An arginine on a β-strand of the tail terminator protein stood out at the site studied here, offering a nanobody both a positive charge and a long side chain to lie against. Helices and loops around it made up the rest of the surface.

Target sequence: MITYPAWWRGGSPDAERTVKDLFTFAENTAAAGLSGVDVRSWLPTPKAAGEWLDQGNGYLRVYRVGGQINRDRRPWVDQTRIQIAAWCANRDDSWDLIEYVREMLWAFEDGGTVHRSETTRSGLNTTFIKVQGELLGPQLIPEQILDDKLVPVTFEIHTDRPKSLPDYRELLELDR

Starting nanobody sequence: EVQLVESGGGLVQAGGSLRLSCVASGITLEYYSMAWYRQPPGNERDWVATINRVGTVYADSVKGRFTVSRDNAKNTLYLQMNSLEPEDTATYYCWDEDDRIWGQGTLVTVSS

Computed backbone of the complex, before any changes:
């Protein structure tokens, strides 16, 4: 088990888990009416996927593909790059599902609050996000495993560093 | 940190029933995709059932006999196994699909 110093209260919000909460935690409007979609970071085995897809259901795979902290603004902004991919039994369902994702994310163009299914390390039950751009629109992944039924989109999603975090420079005694 | 602890395995006669439990910590099961796998002696782990927030799905070999469920208040995943057959003999594992974490497993032996 990894153990941290008692004063550690985390850093920038986990944007990947925040986007998963947006589509799974019923306190968020986008999740409350969404059914038949399994939202996860790893796709299942082909056998498990086949059974789920045969029921007319789908998947959203959500994972962070990169990003960096922008230190030119205060508070510091974590400029994350999040891929969301829709996988359904057929191409048309996958493209319909990814369009839902695109519309719900673009609704955060001017910022908004996502309710978190678990309290963050900094003690928060919400995370504010702002969608800055669609870095890569819906496209086929060129890999053979999932063919043309997996349709990803990549967004730049900003989160603010929590104001409640301790001054880690002070705790590390870097100004002595 | 995520931990999964299975229990409830044992020896049962063919046609009998058994309920397995998987107690989770470090995650809220309601919002995670969870699965049961089993590993028969000398064989690979084989998928049994999945439960997520919106539904369940089962392997063909267990449909109608096995039921996966969860108790959100206890953060516990269950596998109810009915009409057990000798080929159901295996070590049963709880699997966190998102964090890719296995429990330690619980042995089920079905005698003929």

Residues are numbered sequentially along each chain, not by an antibody scheme. Every structure and every effect on binding came from a prediction model, and nothing was measured.

That arginine, the target's R40, began in a salt bridge with the nanobody's E97 in CDR3. CDR1 lay against the target's F25, S117 and E118, while CDR2 and part of the framework met the helix carrying its E51 and W52. Each mutant was made from, and compared with, the best design so far, called the baseline.

## Y31W in CDR1

Y31W was predicted to strengthen binding. The tyrosine had rested against the target's F25 and S117, and tryptophan kept both contacts while also reaching A26. Its larger ring system probably covered more of this partly hydrophobic loop surface. The mutant became the baseline.

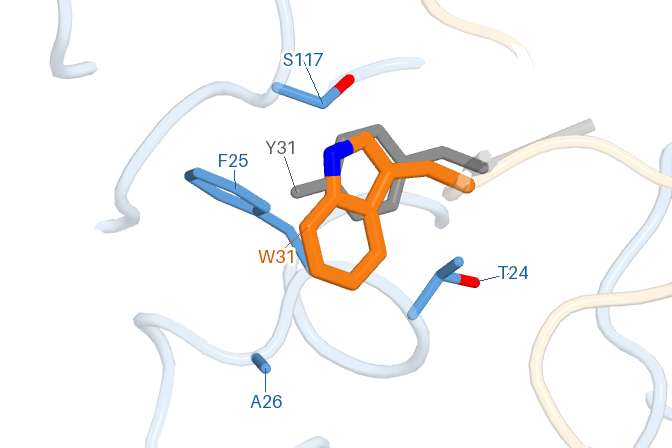
Y31W beside the target's T24, F25, A26 and S117, with the old side chain gray, the new one orange and target residues blue. Dashes in these pictures mark polar contacts in a single prediction; the text counts only contacts that most of the models share.

## V57A in CDR2

The V57A mutant was superior by the score and was carried forward. Alanine touched the target's E51 and W52 just as valine had, and the backbone of the nanobody's W31 gained a hydrogen bond to the target's K20. A smaller side chain against the helix may have let the whole nanobody settle more comfortably.

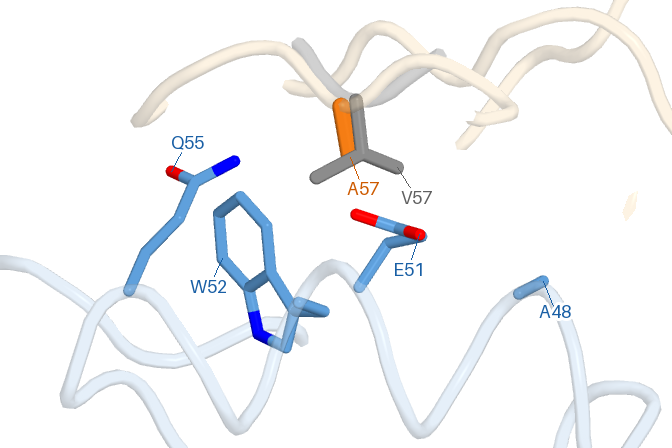
V57A with the target's A48, E51, W52 and Q55.

## T56I in CDR2

T56I was predicted to weaken binding, so the baseline stayed. Both residues hydrogen-bonded to the target's Q55 through their backbone, but the neighbouring A57 lost its contact with the target's E51. Since the side chain had no direct partner, the cost may have come from a change in the loop's shape.

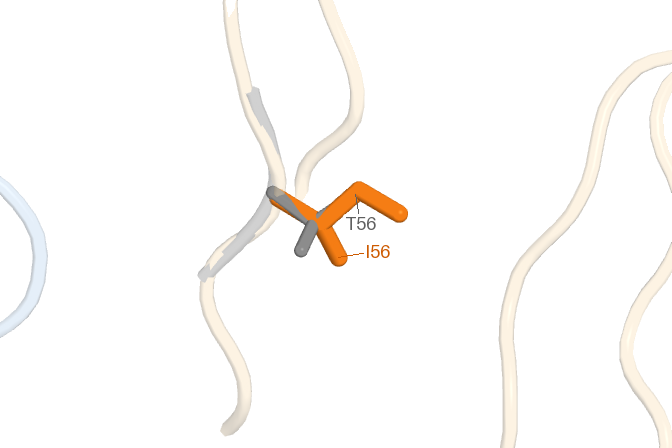
T56I, with no target residue close enough to be drawn.

## Y32L in CDR1

Y32L proved far inferior by the score. Tyrosine had leaned on the target's E118, whereas leucine found no steady contact. The nanobody's W31 also lost its hold on the target's K20 and T24, and its D98 stopped packing against K20. A new hydrogen bond from its R53 to the backbone of the target's F23 did not compensate. Leucine apparently lacked the reach and shape to support this region.

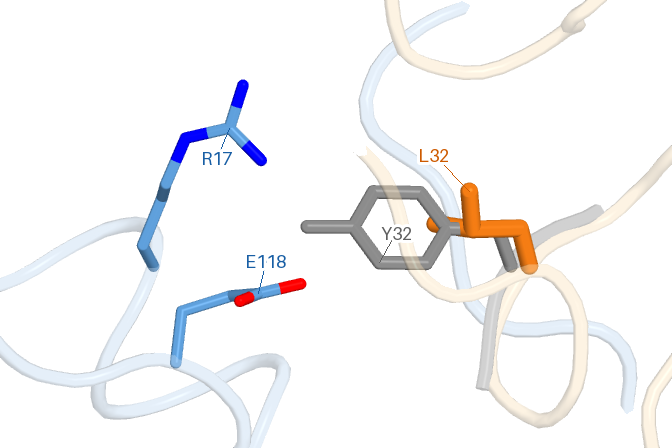
Y32L near the target's R17 and E118.

## T50S in CDR2

With T50S, predicted binding weakened. Threonine had only grazed the target's D38 and R40, and serine grazed A48 instead. The nanobody's R53 traded a hydrogen bond to the backbone of the target's A31 for one to F23, and its W31 slipped away from the target's T24. The missing methyl group may have helped position the loops.

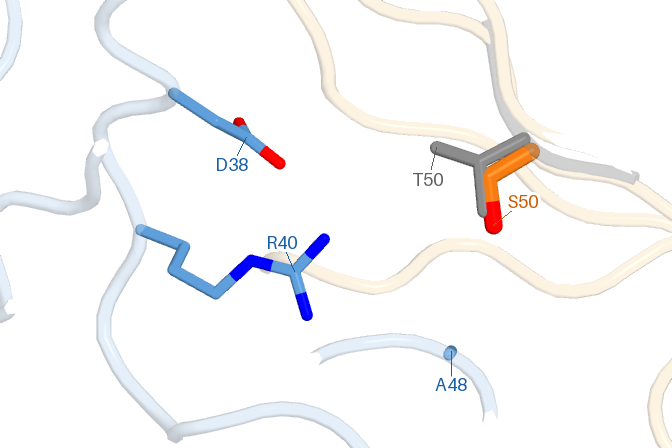
T50S with the target's D38, R40 and A48.

## D98W in CDR3

D98W was predicted to strengthen binding and joined the baseline. Aspartate had formed a salt bridge with the target's K20. Tryptophan gave that up but lay against E16, R17, K20, R40, S41 and V62, with a backbone hydrogen bond to S41. Lysine and arginine have long hydrocarbon stems, which probably made this charged patch a good seat for an aromatic ring.

Elsewhere, the nanobody's Y32 gained contacts with the target's R17 and K20, and its S33 hydrogen-bonded to R40. Its T28, W31 and N52 each lost a contact, to the target's E118, T24 and D38 respectively.

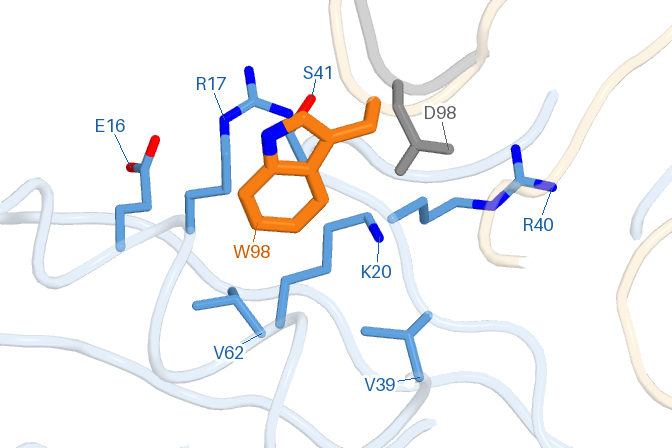
D98W among the target's E16, R17, K20, V39, R40, S41 and V62.

## W98Q in CDR3

By the score, W98Q was inferior. Glutamine touched the target's R17 and hydrogen-bonded to K20 but left the rest of the patch uncovered. CDR1 rearranged too: Y32 exchanged hydrogen bonds with the target's R17 and E118 for bonds with D21, and the backbone of W31 switched from the target's K20 to T24. Broad packing seemed to be worth more here than a polar link to K20, and tryptophan stayed.

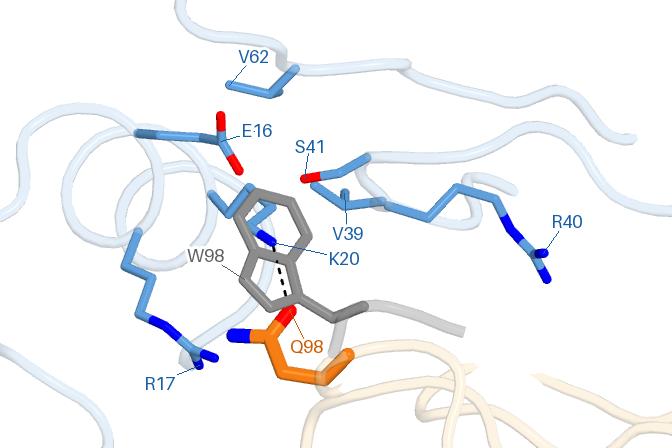
W98Q among the target's E16, R17, K20, V39, R40, S41 and V62.

## V54Y in CDR2

V54Y was predicted to weaken binding sharply. Valine had nestled against the target's S35, G36 and W52, but with tyrosine the model could not place the nanobody reliably. The space between that loop and the target's tryptophan was probably too tight for a ring.

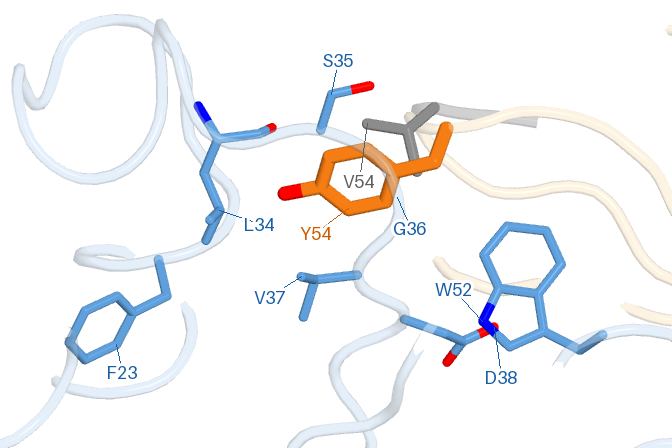
V54Y laid onto the baseline's pose, with the target's F23, L34, S35, G36, V37, D38 and W52.

## Y32W in CDR1

The score ranked Y32W as far inferior. In this baseline, tyrosine hydrogen-bonded to the target's R17 and E118 and lay against K20 and E118. The mutant gave no trustworthy complex to inspect. Together with Y32L, this suggested that the position depended on tyrosine's particular shape and hydroxyl group, which neither a smaller nor a larger hydrophobic residue supplied.

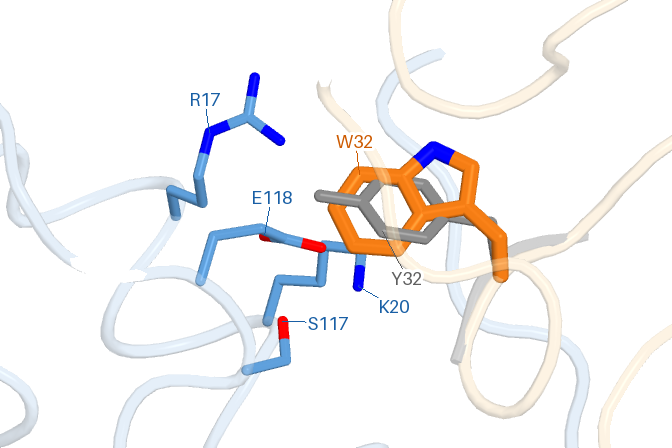
Y32W laid onto the baseline's pose, near the target's R17, K20, S117 and E118.

## T56E in CDR2

A large drop in predicted binding followed T56E. Threonine's only contact had been its backbone hydrogen bond to the target's Q55, and the mutant's position on the target was uncertain. The contacts did not explain the loss, though both replacements here would be consistent with threonine helping to shape the loop.

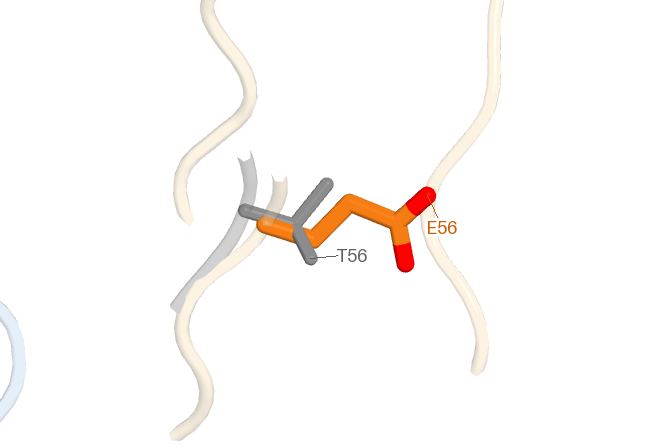
T56E laid onto the baseline's pose, with no target residue close enough to be drawn.

## A57Y in CDR2

A57Y was far inferior by the score. Alanine had sat against the target's E51, and tyrosine yielded no dependable binding arrangement. With alanine ahead of both valine and tyrosine, the likely explanation was a lack of room beside the helix.

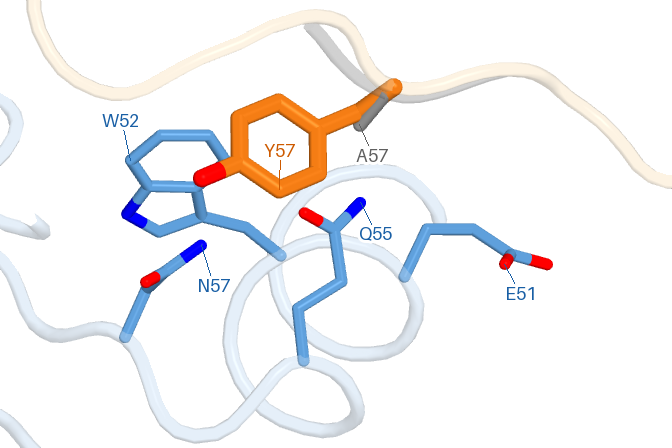
A57Y laid onto the baseline's pose, with the target's E51, W52, Q55 and N57.

## E97H in CDR3

Predicted binding weakened greatly with E97H. Glutamate had lain along the target's R40, formed a salt bridge with it and hydrogen-bonded to S41 through its backbone. Histidine carries no negative charge to pair with arginine, which may be why the model no longer settled on a complex.

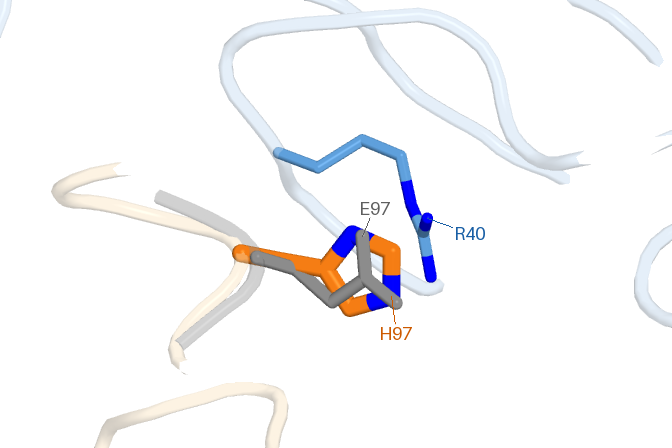
E97H laid onto the baseline's pose, beside the target's R40.

## V54T in CDR2

V54T was about level with the baseline by the score and was not adopted. Threonine kept the contact with the target's S35 and hydrogen-bonded to the backbone of G36. It no longer touched the target's W52, which the nanobody's A57 now did. Threonine and valine have nearly the same shape, so size seemed to matter more here than polarity.

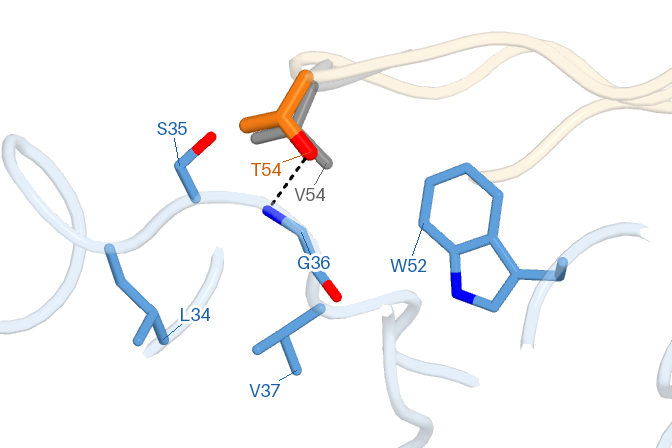
V54T with the target's L34, S35, G36, V37 and W52.

## Y58G in CDR2

Y58G was predicted to weaken binding severely. Tyrosine and glycine alike only brushed the target's E51. However, the nanobody's W47 lost contact with that glutamate and its E97 lost the hydrogen bond to S41, although its A57 gained the target's W52. The tyrosine may have braced the nanobody's own structure, which flexible glycine could not do.

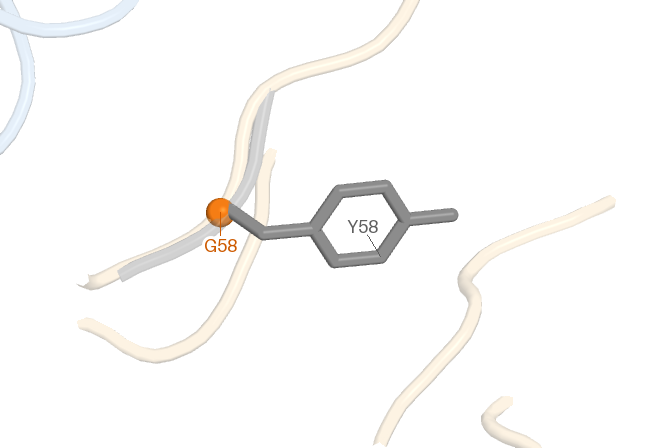
Y58G, with no target residue close enough to be drawn.

## G26E in CDR1

The G26E mutant scored as far inferior. Either residue made only glancing contact with the target's E118. Far away, the nanobody's W98 gained the target's V39 and its E97 lost the bond to S41, changes that hardly accounted for the drop. Glutamate may have repelled E118, or CDR1 may have needed a backbone turn that favors glycine.

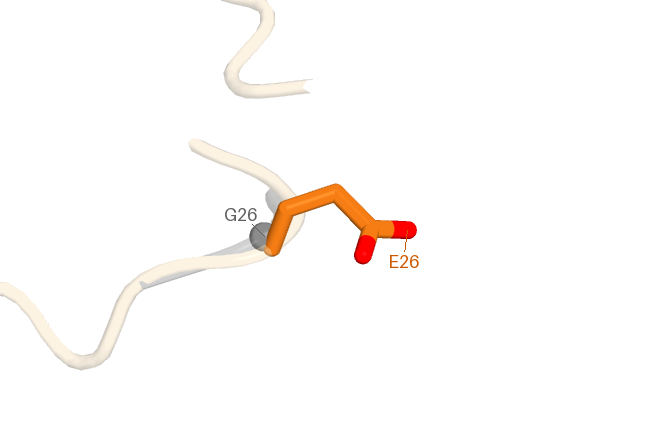
G26E, with no target residue close enough to be drawn.

## A59Q in CDR2

A59Q left predicted binding essentially unchanged, and alanine was kept. Alanine had skimmed the target's K47, and glutamine skimmed both K47 and E51. At this edge of the interface, the longer side chain probably stayed mostly in solvent.

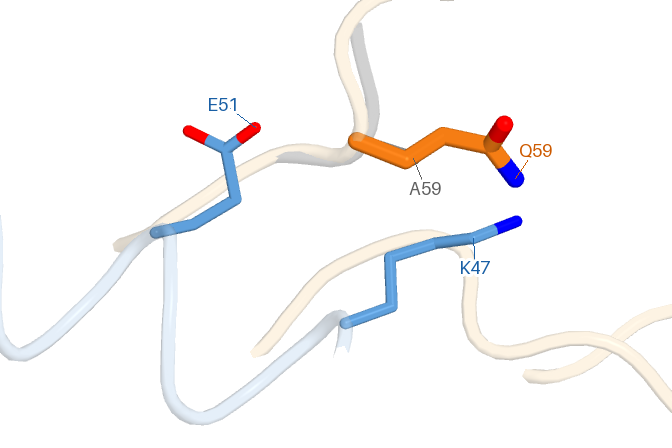
A59Q near the target's K47 and E51.

## N52K in CDR2

N52K was predicted to weaken binding markedly. Asparagine had hydrogen-bonded to the target's D38 and rested on the target's W52, while lysine produced no credible complex. Although lysine could in principle pair with D38, it was probably too long for the space and may have brought its charge too near R40.

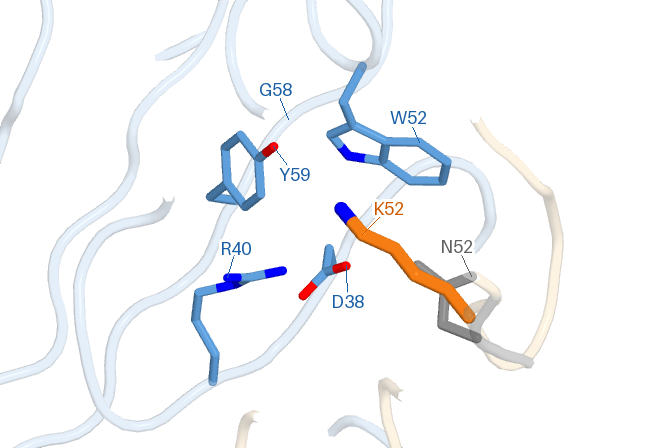
N52K laid onto the baseline's pose, with the target's D38, R40, W52, G58 and Y59.

## R53F in CDR2

By the score, R53F was far inferior. Arginine had hydrogen-bonded to the backbone of the target's T24, A31 and L34, and the mutant could not be positioned with confidence. Phenylalanine's side chain donates no hydrogen bonds, so it presumably left those backbone groups without a partner.

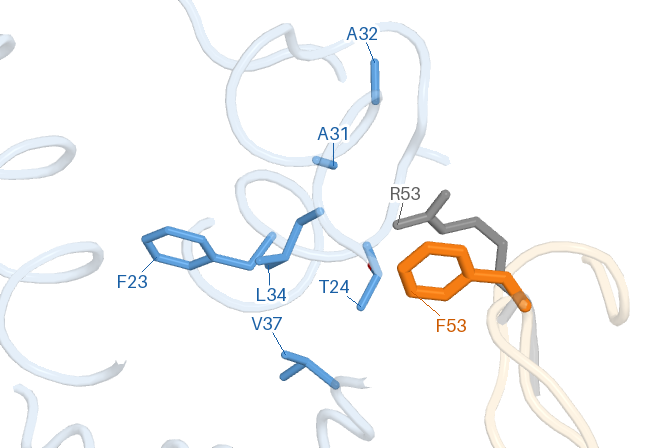
R53F laid onto the baseline's pose, with the target's F23, T24, A31, A32, L34 and V37.

## The resulting design

The best design was Y31W/V57A/D98W. It was far superior to the starting nanobody by the score, and its interface was predicted with confidence.

Final nanobody sequence: EVQLVESGGGLVQAGGSLRLSCVASGITLEWYSMAWYRQPPGNERDWVATINRVGTAYADSVKGRFTVSRDNAKNTLYLQMNSLEPEDTATYYCWDEWDRIWGQGTLVTVSS

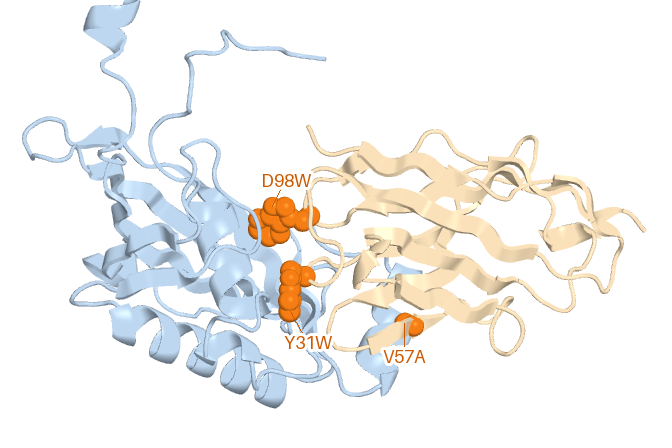
The whole final complex, with the target pale blue, the nanobody pale orange and the side chains that differ from the start as orange spheres.

The predictions favored tryptophan at two nanobody positions: 31, over the target's F25, A26 and S117, and 98, across the patch formed by its R17, K20, R40 and V62. Around these they favored closely matched polar residues: E97 against the target's R40, Y32 between its R17 and E118, N52 at its D38, and R53 reaching the backbone of its T24, A31 and L34.

Beside the target's W52, the predictions preferred compact side chains, with valine or threonine at nanobody position 54 and alanine at 57. They argued against aromatic rings at those two positions and against replacing the polar anchors. They also favored keeping the nanobody's G26, T50, T56 and Y58, whose side chains had little or no contact with the target but which may have held the binding loops in shape.